# A minibinder against a bacterial methyltransferase DNA-binding domain

A phenylalanine on a strand is the landmark of this site, flanked by an alanine-rich loop and a hydrophobic stretch of helix. The target is a bacterial methylated-DNA-[protein]-cysteine S-methyltransferase DNA binding domain-containing protein, and the binder has 69 residues. All structures and binding outcomes here are predictions, with no experimental measurements behind them.

Target: MTAKEKIEQAAPAFVANLEGAKAEKWKADTMLIPSPAMIREAIAGIPKGETKTVVQLREELAEANGADVTCPRATTIGWYLVAEAAAEDATDDTPWWRLTRDGKPEPKLPGGRDGQRGKLAAEGVRI

Starting binder: SPYEDVDLDDPEQKRRFIEELEELRRIARENGGLSPEERERLNAMRMVVALNVGDVEASRLAREIYDAQ

Here is the predicted structure of the unmutated complex.
């Protein structure tokens, strides 16, 4: 199954209630579980010449969806899947290279660290 | 959560996971819904599906059960 098909057939996003140890760990009552399509839309909103960290993206998604926090693992899975889908389809212009984990090149993206660095350099961004 | 590390690429784990989802579907149909405990179980399973995005069978079944609630 292609990455694009995985995005199209993925479960919809939802907000989970956190209880007990998880609520204490996250200091939160609710957690957004984003879909890959939600991650794709959020990445599409990052302007050329700018970047966001995954933490910033998670905070924005949580606020936009009425949740206290956003699941980091589901966010990362969606990010890599969206990047793979765009790498497989030349007509997909989703700017997956504009998201970083911590302002450093991400080795697991298509084309690795050099690929992401090159795409950002073409937009005037050095990382 | 009993589902925290479920790997749907493992055929035996997937088969057991699907059987449990089918059980929840039967319960929901027979009782006209799920109990609070059963809904929490469904939600834990939905998190597994979200983390295993390539599994069409699990995704469709979990969505069917959720949409029926």
């Amino acid at each position: 199954m292609t990455a694009k098909e995985k995005i199209e057939q993925a479960a919809p996003a939802f907000v989970a209630n956190l209880e007990g140890a998880k609520a204490e760990k996250w200091k939160a009552d609710t957690m957004l579980i984003p879909s890959p399509a939600m991650i794709r839309e959020a990445i599409a909103g990052i302007p050329k010449g700018e970047t966001k960290t995954v933490v910033q993206l998670r905070e924005e998604l949580a606020e936009a969806n009425g949740a206290d926090v956003t699941c980091p693992r589901a966010t990362t899975i969606g990010w890599y899947l969206v990047a793979e889908a765009a790498a497989e389809d030349a007509t997909d212009d989703t700017p997956w290279w504009r998201l970083t984990r911590d302002g450093k090149p991400e080795p697991k993206l298509p084309g690795g660290r050099d690929g992401q660095r090159g795409k950002l350099a073409a937009e005037g961004v050095r990382i | 959560s009993p589902y925290e590390d479920v790997d749907l690429d493992d055929p035996e784990q997937k088969r057991r996971f699907i059987e449990e989802l089918e059980e929840l579907r039967r319960i929901a149909r027979e009782n006209g819904g799920l109990s609070p405990e059963e809904r929490e179980r469904l939600n834990a399973m939905r998190m597994v599906v979200a983390l295993n995005v390539g599994d069409v069978e699990a995704s469709r079944l979990a969505r069917e059960i959720y949409d029926a609630q």

Initially, the binder's second helix lays Arg46 and Met47 against the target's Phe14, and Leu51 against its Arg73, Ala74 and Ile77. Each design is compared with the reference, the best sequence so far, and mutations always refer to the binder.

## V56E

V56E is predicted to bind worse. Val56, in the third helix, packs against the target's Met1 and Gln9. With glutamate there is no reliable pose, so the cause cannot be traced.

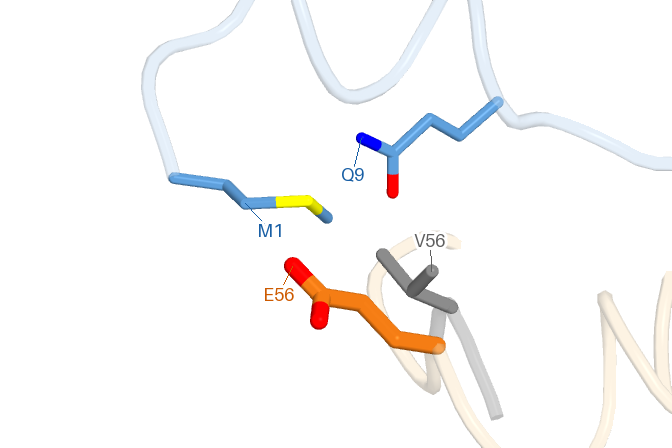
V56E near the target's Met1 and Gln9, with the old side chain gray, the new one orange and target residues blue. Dashes in these pictures mark polar contacts in a single prediction; the discussion ignores those that don't recur across predictions.

## N43S

N43S is predicted to improve binding and becomes the reference. Asn43 only grazes the target's Phe14, while serine grazes Ala16 too. Binder Val53 trades the target's Ile77 for Pro36, and Val56 leaves Met1. The smaller residue may let the helix settle differently.

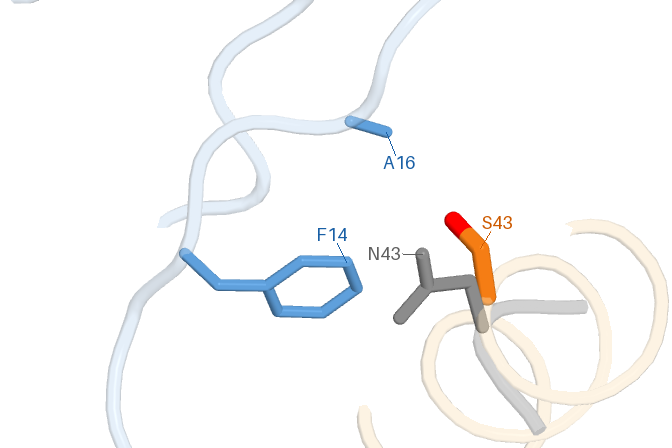
N43S beside the target's Phe14 and Ala16.

## V56P

For V56P, the predicted effect is negative. Valine rests on the target's Gln9, whereas proline rests on Met1. That exchange may be unfavorable, or proline may strain the third helix.

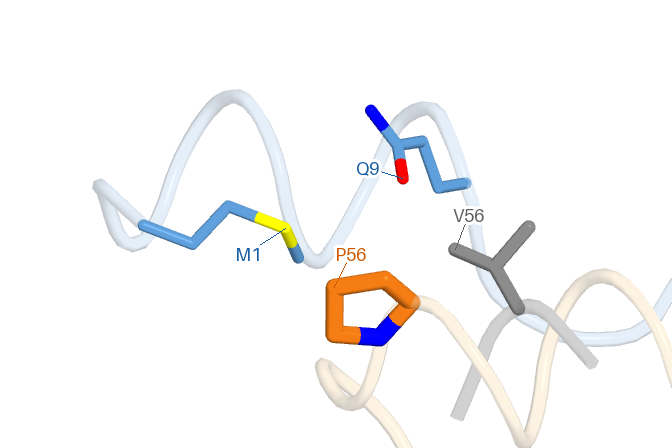
V56P with the target's Met1 and Gln9.

## R46Y

R46Y is predicted to destabilize the complex severely. Tyrosine keeps arginine's contact with the target's Phe14 and adds Ala11, so lost packing does not explain the result.

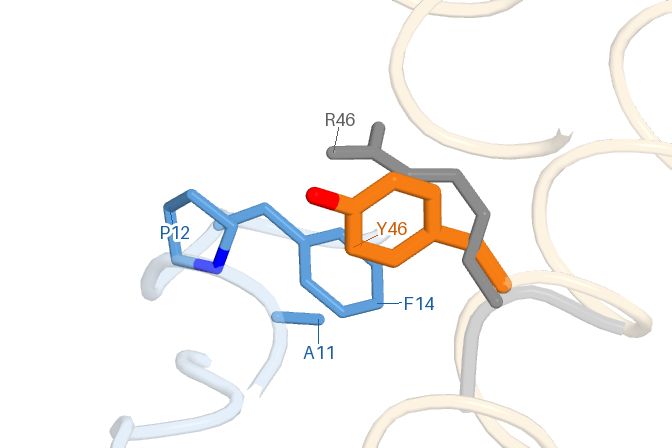
R46Y with the target's Ala11, Pro12 and Phe14.

## R46L

R46L is inferior by the score. Leucine still meets the target's Phe14, which binder Tyr66 now reaches too, while Val56 regains Met1 and Val53 leaves Pro36. A short, branched chain may cover the ring less well than arginine's long one.

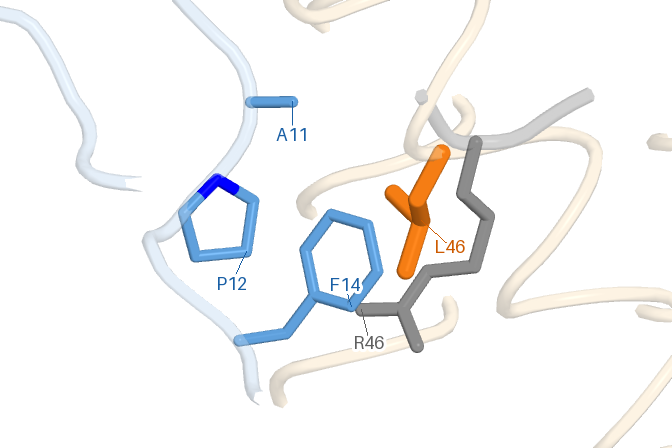
R46L near the target's Ala11, Pro12 and Phe14.

## S59N

S59N is predicted to stabilize the complex and is carried forward. In the reference, Ser59 merely brushes the target's Gln9, Ala10 and Ala11. Asparagine packs against the first two and hydrogen-bonds to the Ala11 backbone, so its longer amide appears to suit this loop. Binder Val53 also gains a backbone hydrogen bond to Gln9 and returns from Pro36 to Ile77, while Val56 shifts from Gln9 to Met1.

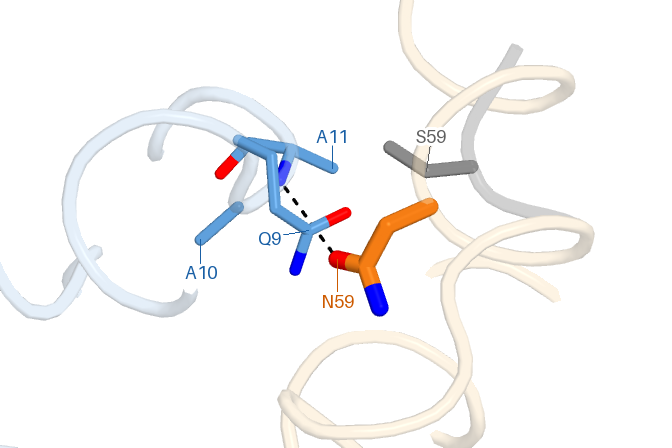
S59N against the target's Gln9, Ala10 and Ala11.

## S43N

The reversion S43N is predicted to impair binding. The faint contact with the target's Ala16 disappears, leaving only a touch on Phe14. Serine is thus preferred in both backgrounds, despite making little contact.

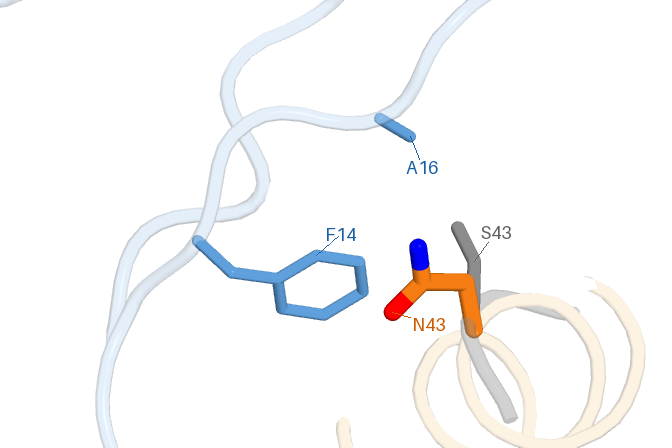
S43N next to the target's Phe14 and Ala16.

## V53P

V53P is superior by the score and becomes the reference. Like valine, proline packs against the target's Ile77 and Leu81 and keeps the backbone hydrogen bond to Gln9, although binder Asn59 stops packing on Gln9. With no new contacts, a plausible explanation is that the ring stiffens the binder's loop in a useful conformation.

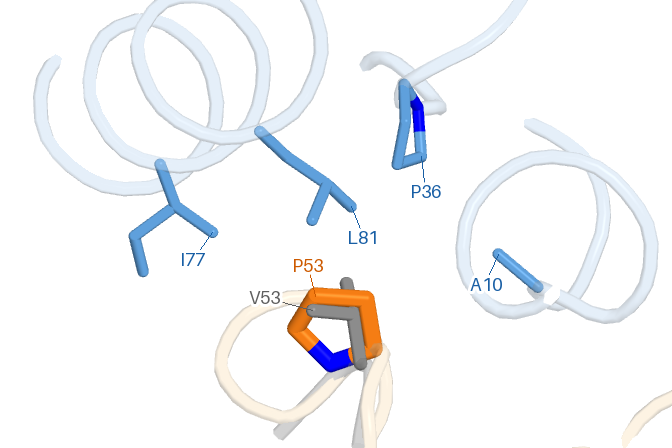
V53P among the target's Ala10, Pro36, Ile77 and Leu81.

## R46G and P53A

Together, R46G and P53A are predicted to bind worse. Glycine hardly reaches the target's Phe14. Alanine loses the Gln9 hydrogen bond and only skims Lys6, Ile77 and Leu81, and binder Arg63 comes off Ala11. Two packing sites are thinned at once, so their costs cannot be separated.

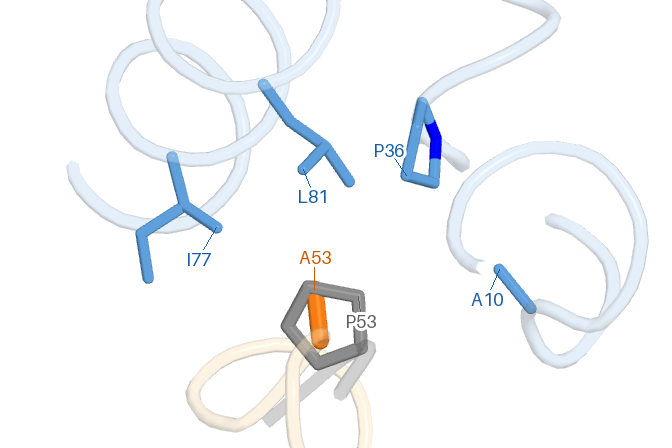
P53A among the target's Ala10, Pro36, Ile77 and Leu81.

## N59A

N59A has a negative predicted effect. Alanine gives up both the packing on the target's Ala10 and the hydrogen bond to Ala11. Binder Val56 picks up Gln9, but Pro53 loses its bond to that residue, Arg63 leaves Ala11 and Tyr66 leaves Pro12. Asparagine seems to help seat its neighbors.

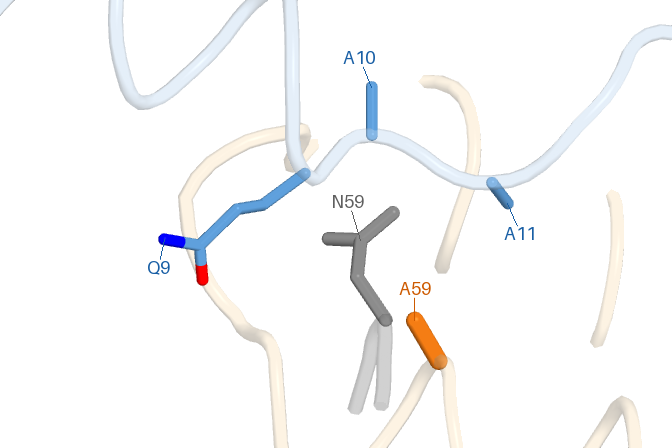
N59A with the target's Gln9, Ala10 and Ala11.

## G54L

G54L is predicted to bind far worse. Gly54 lies in the binder's loop, lightly touching the target's Met1 and Lys6, and the leucine variant yields no trustworthy pose. There may be no room for a side chain, or the turn may need backbone angles that favor glycine.

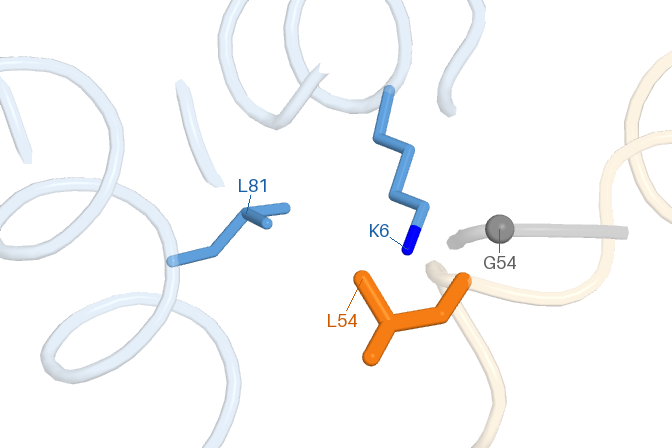
G54L near the target's Lys6 and Leu81.

## E40N and R63G

The pair E40N and R63G is predicted to destabilize the complex. Asparagine removes a like-charge approach to the target's Glu19, which should help in principle. Glycine, however, forfeits Arg63's hydrogen bond to the Gln9 backbone and its packing on Ala11, and favors a helix less. R63G is the likelier cause, though neither mutation is tested alone.

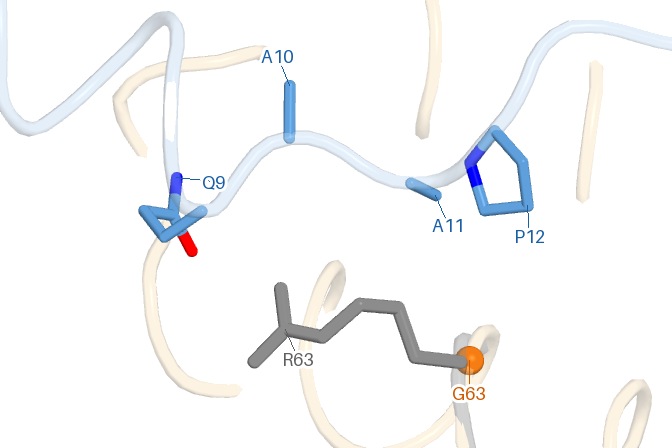
R63G alongside the target's Gln9, Ala10, Ala11 and Pro12.

## R46F

R46F leaves predicted binding about unchanged, and the reference keeps arginine. Both side chains pack against the target's Phe14, so a positive charge seems dispensable. Tyrosine's much poorer showing could reflect an awkwardly placed hydroxyl, although it was tried in an earlier background.

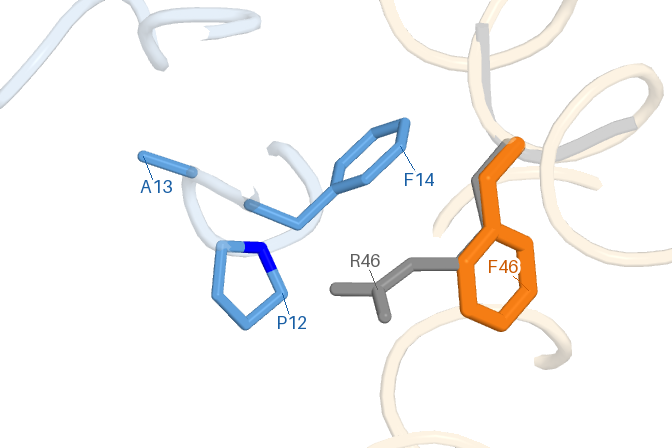
R46F by the target's Pro12, Ala13 and Phe14.

## E40D and N59D

Combining E40D and N59D is predicted to impair binding sharply. Asp40 remains close to the target's like-charged Glu19. Asp59 still hydrogen-bonds to the Ala11 backbone, but packs on Ala11 instead of Ala10. Binder Pro53 loses its Gln9 bond, Tyr66 leaves Pro12, and Arg63 slides from Ala11 to Pro12. Either aspartate could be responsible.

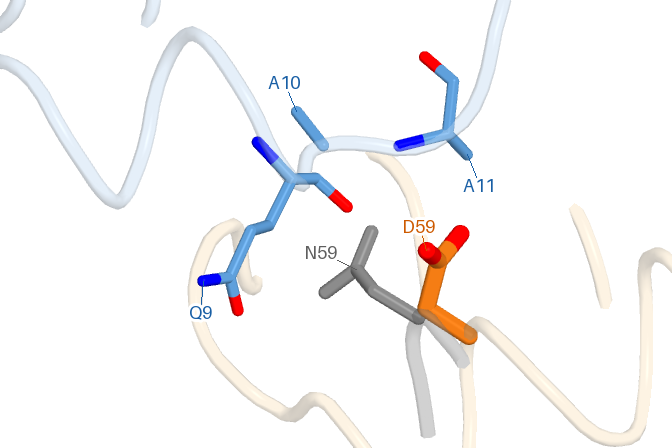
N59D with the target's Gln9, Ala10 and Ala11.

## P53M

P53M is far inferior by the score. Proline fits against the target's Ile77 and Leu81, whereas methionine gives no dependable pose. Hydrophobicity alone appears insufficient, and a long, flexible chain may crowd the patch or loosen the loop.

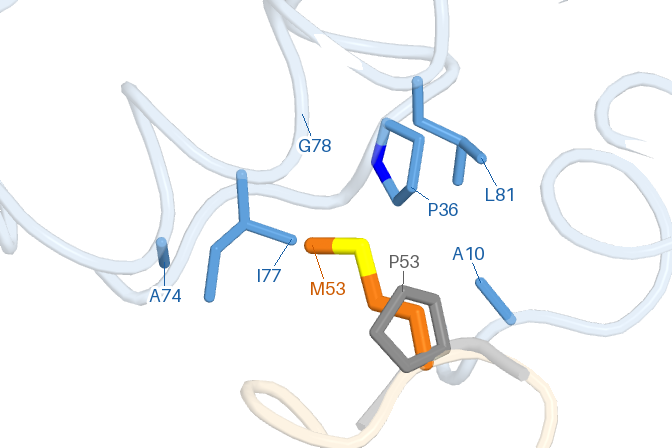
P53M amid the target's Ala10, Pro36, Ala74, Ile77, Gly78 and Leu81.

## V56E and Y66T

V56E with Y66T is predicted to bind better, and both enter the reference. Glutamate packs on the target's Met1 as valine does. Threonine retains only a trace of tyrosine's contact with Pro12, while binder Arg46 gains a hydrogen bond to the Pro12 backbone. Removing the ring may make room for that bond. V56E alone was unfavorable in the starting sequence, but the background has changed, so neither mutation can take the credit.

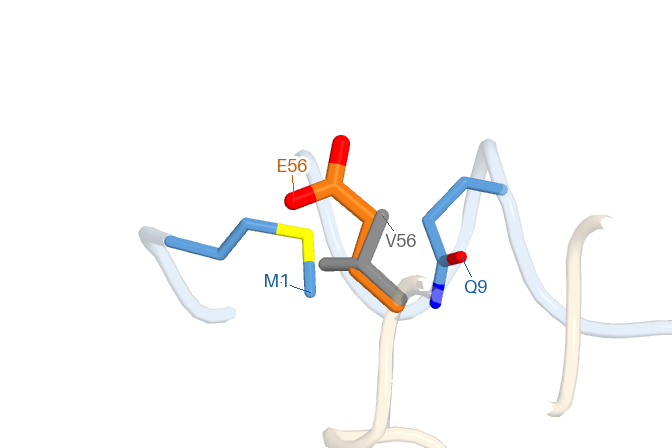
V56E beside the target's Met1 and Gln9.

## N59D

On its own, N59D is predicted to destabilize the complex strongly. Aspartate packs against the target's Gln9 and Ala10 but lacks the Ala11 hydrogen bond. Binder Arg46 loses its bond to Pro12, and Arg63 again moves from Ala11 to Pro12. Since the earlier aspartate design also fared badly with the Ala11 bond intact, the common problem may be a negative charge against this loop.

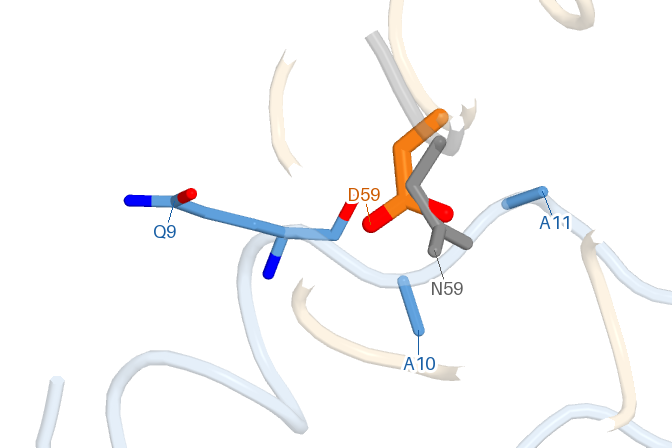
N59D facing the target's Gln9, Ala10 and Ala11.

## The final design

The best design carries N43S, V53P, V56E, S59N and Y66T. It is predicted to bind far better than the starting sequence, with a confidently modelled interface.

Final binder: SPYEDVDLDDPEQKRRFIEELEELRRIARENGGLSPEERERLSAMRMVVALNPGDEEANRLAREITDAQ

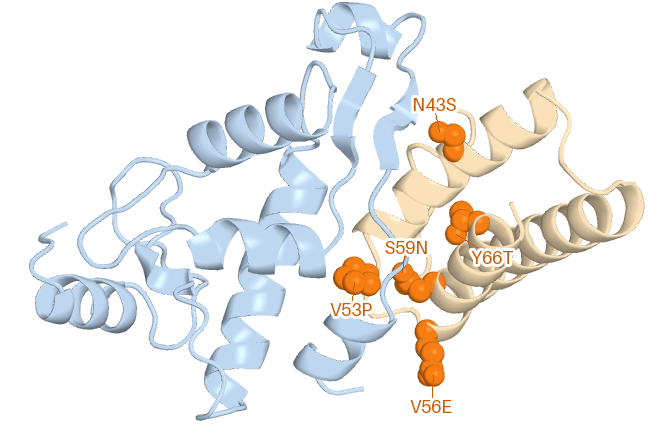
The final complex, with the target pale blue, the binder pale orange and the side chains that differ from the start as orange spheres.

## What this target wants

The predictions favor hydrophobic cover on two patches. Binder Met47 lies on the target's Phe14 and Ile33, and Leu51 on Arg73, Ala74 and Ile77, though neither is varied here. Compact, rigid Pro53 covers Ile77 and Leu81, with Gly54 next to it. At position 46, arginine packs on Phe14 and can also bond to the Pro12 backbone, while phenylalanine did about as well where tried.

Along the target's Gln9 to Pro12, the predictions favor side chains that hydrogen-bond to the backbone: neutral Asn59 to Ala11 and Arg63 to Gln9. Serine is preferred to asparagine at binder position 43, and Glu56 and Thr66 are supported only as a pair.

The binder substitutions to avoid, by these predictions, are aspartate or alanine at 59, leucine at 54, methionine at 53, tyrosine or leucine at 46 and proline at 56. Binder Glu40 still sits near the target's Glu19, and whether relieving that repulsion helps remains open.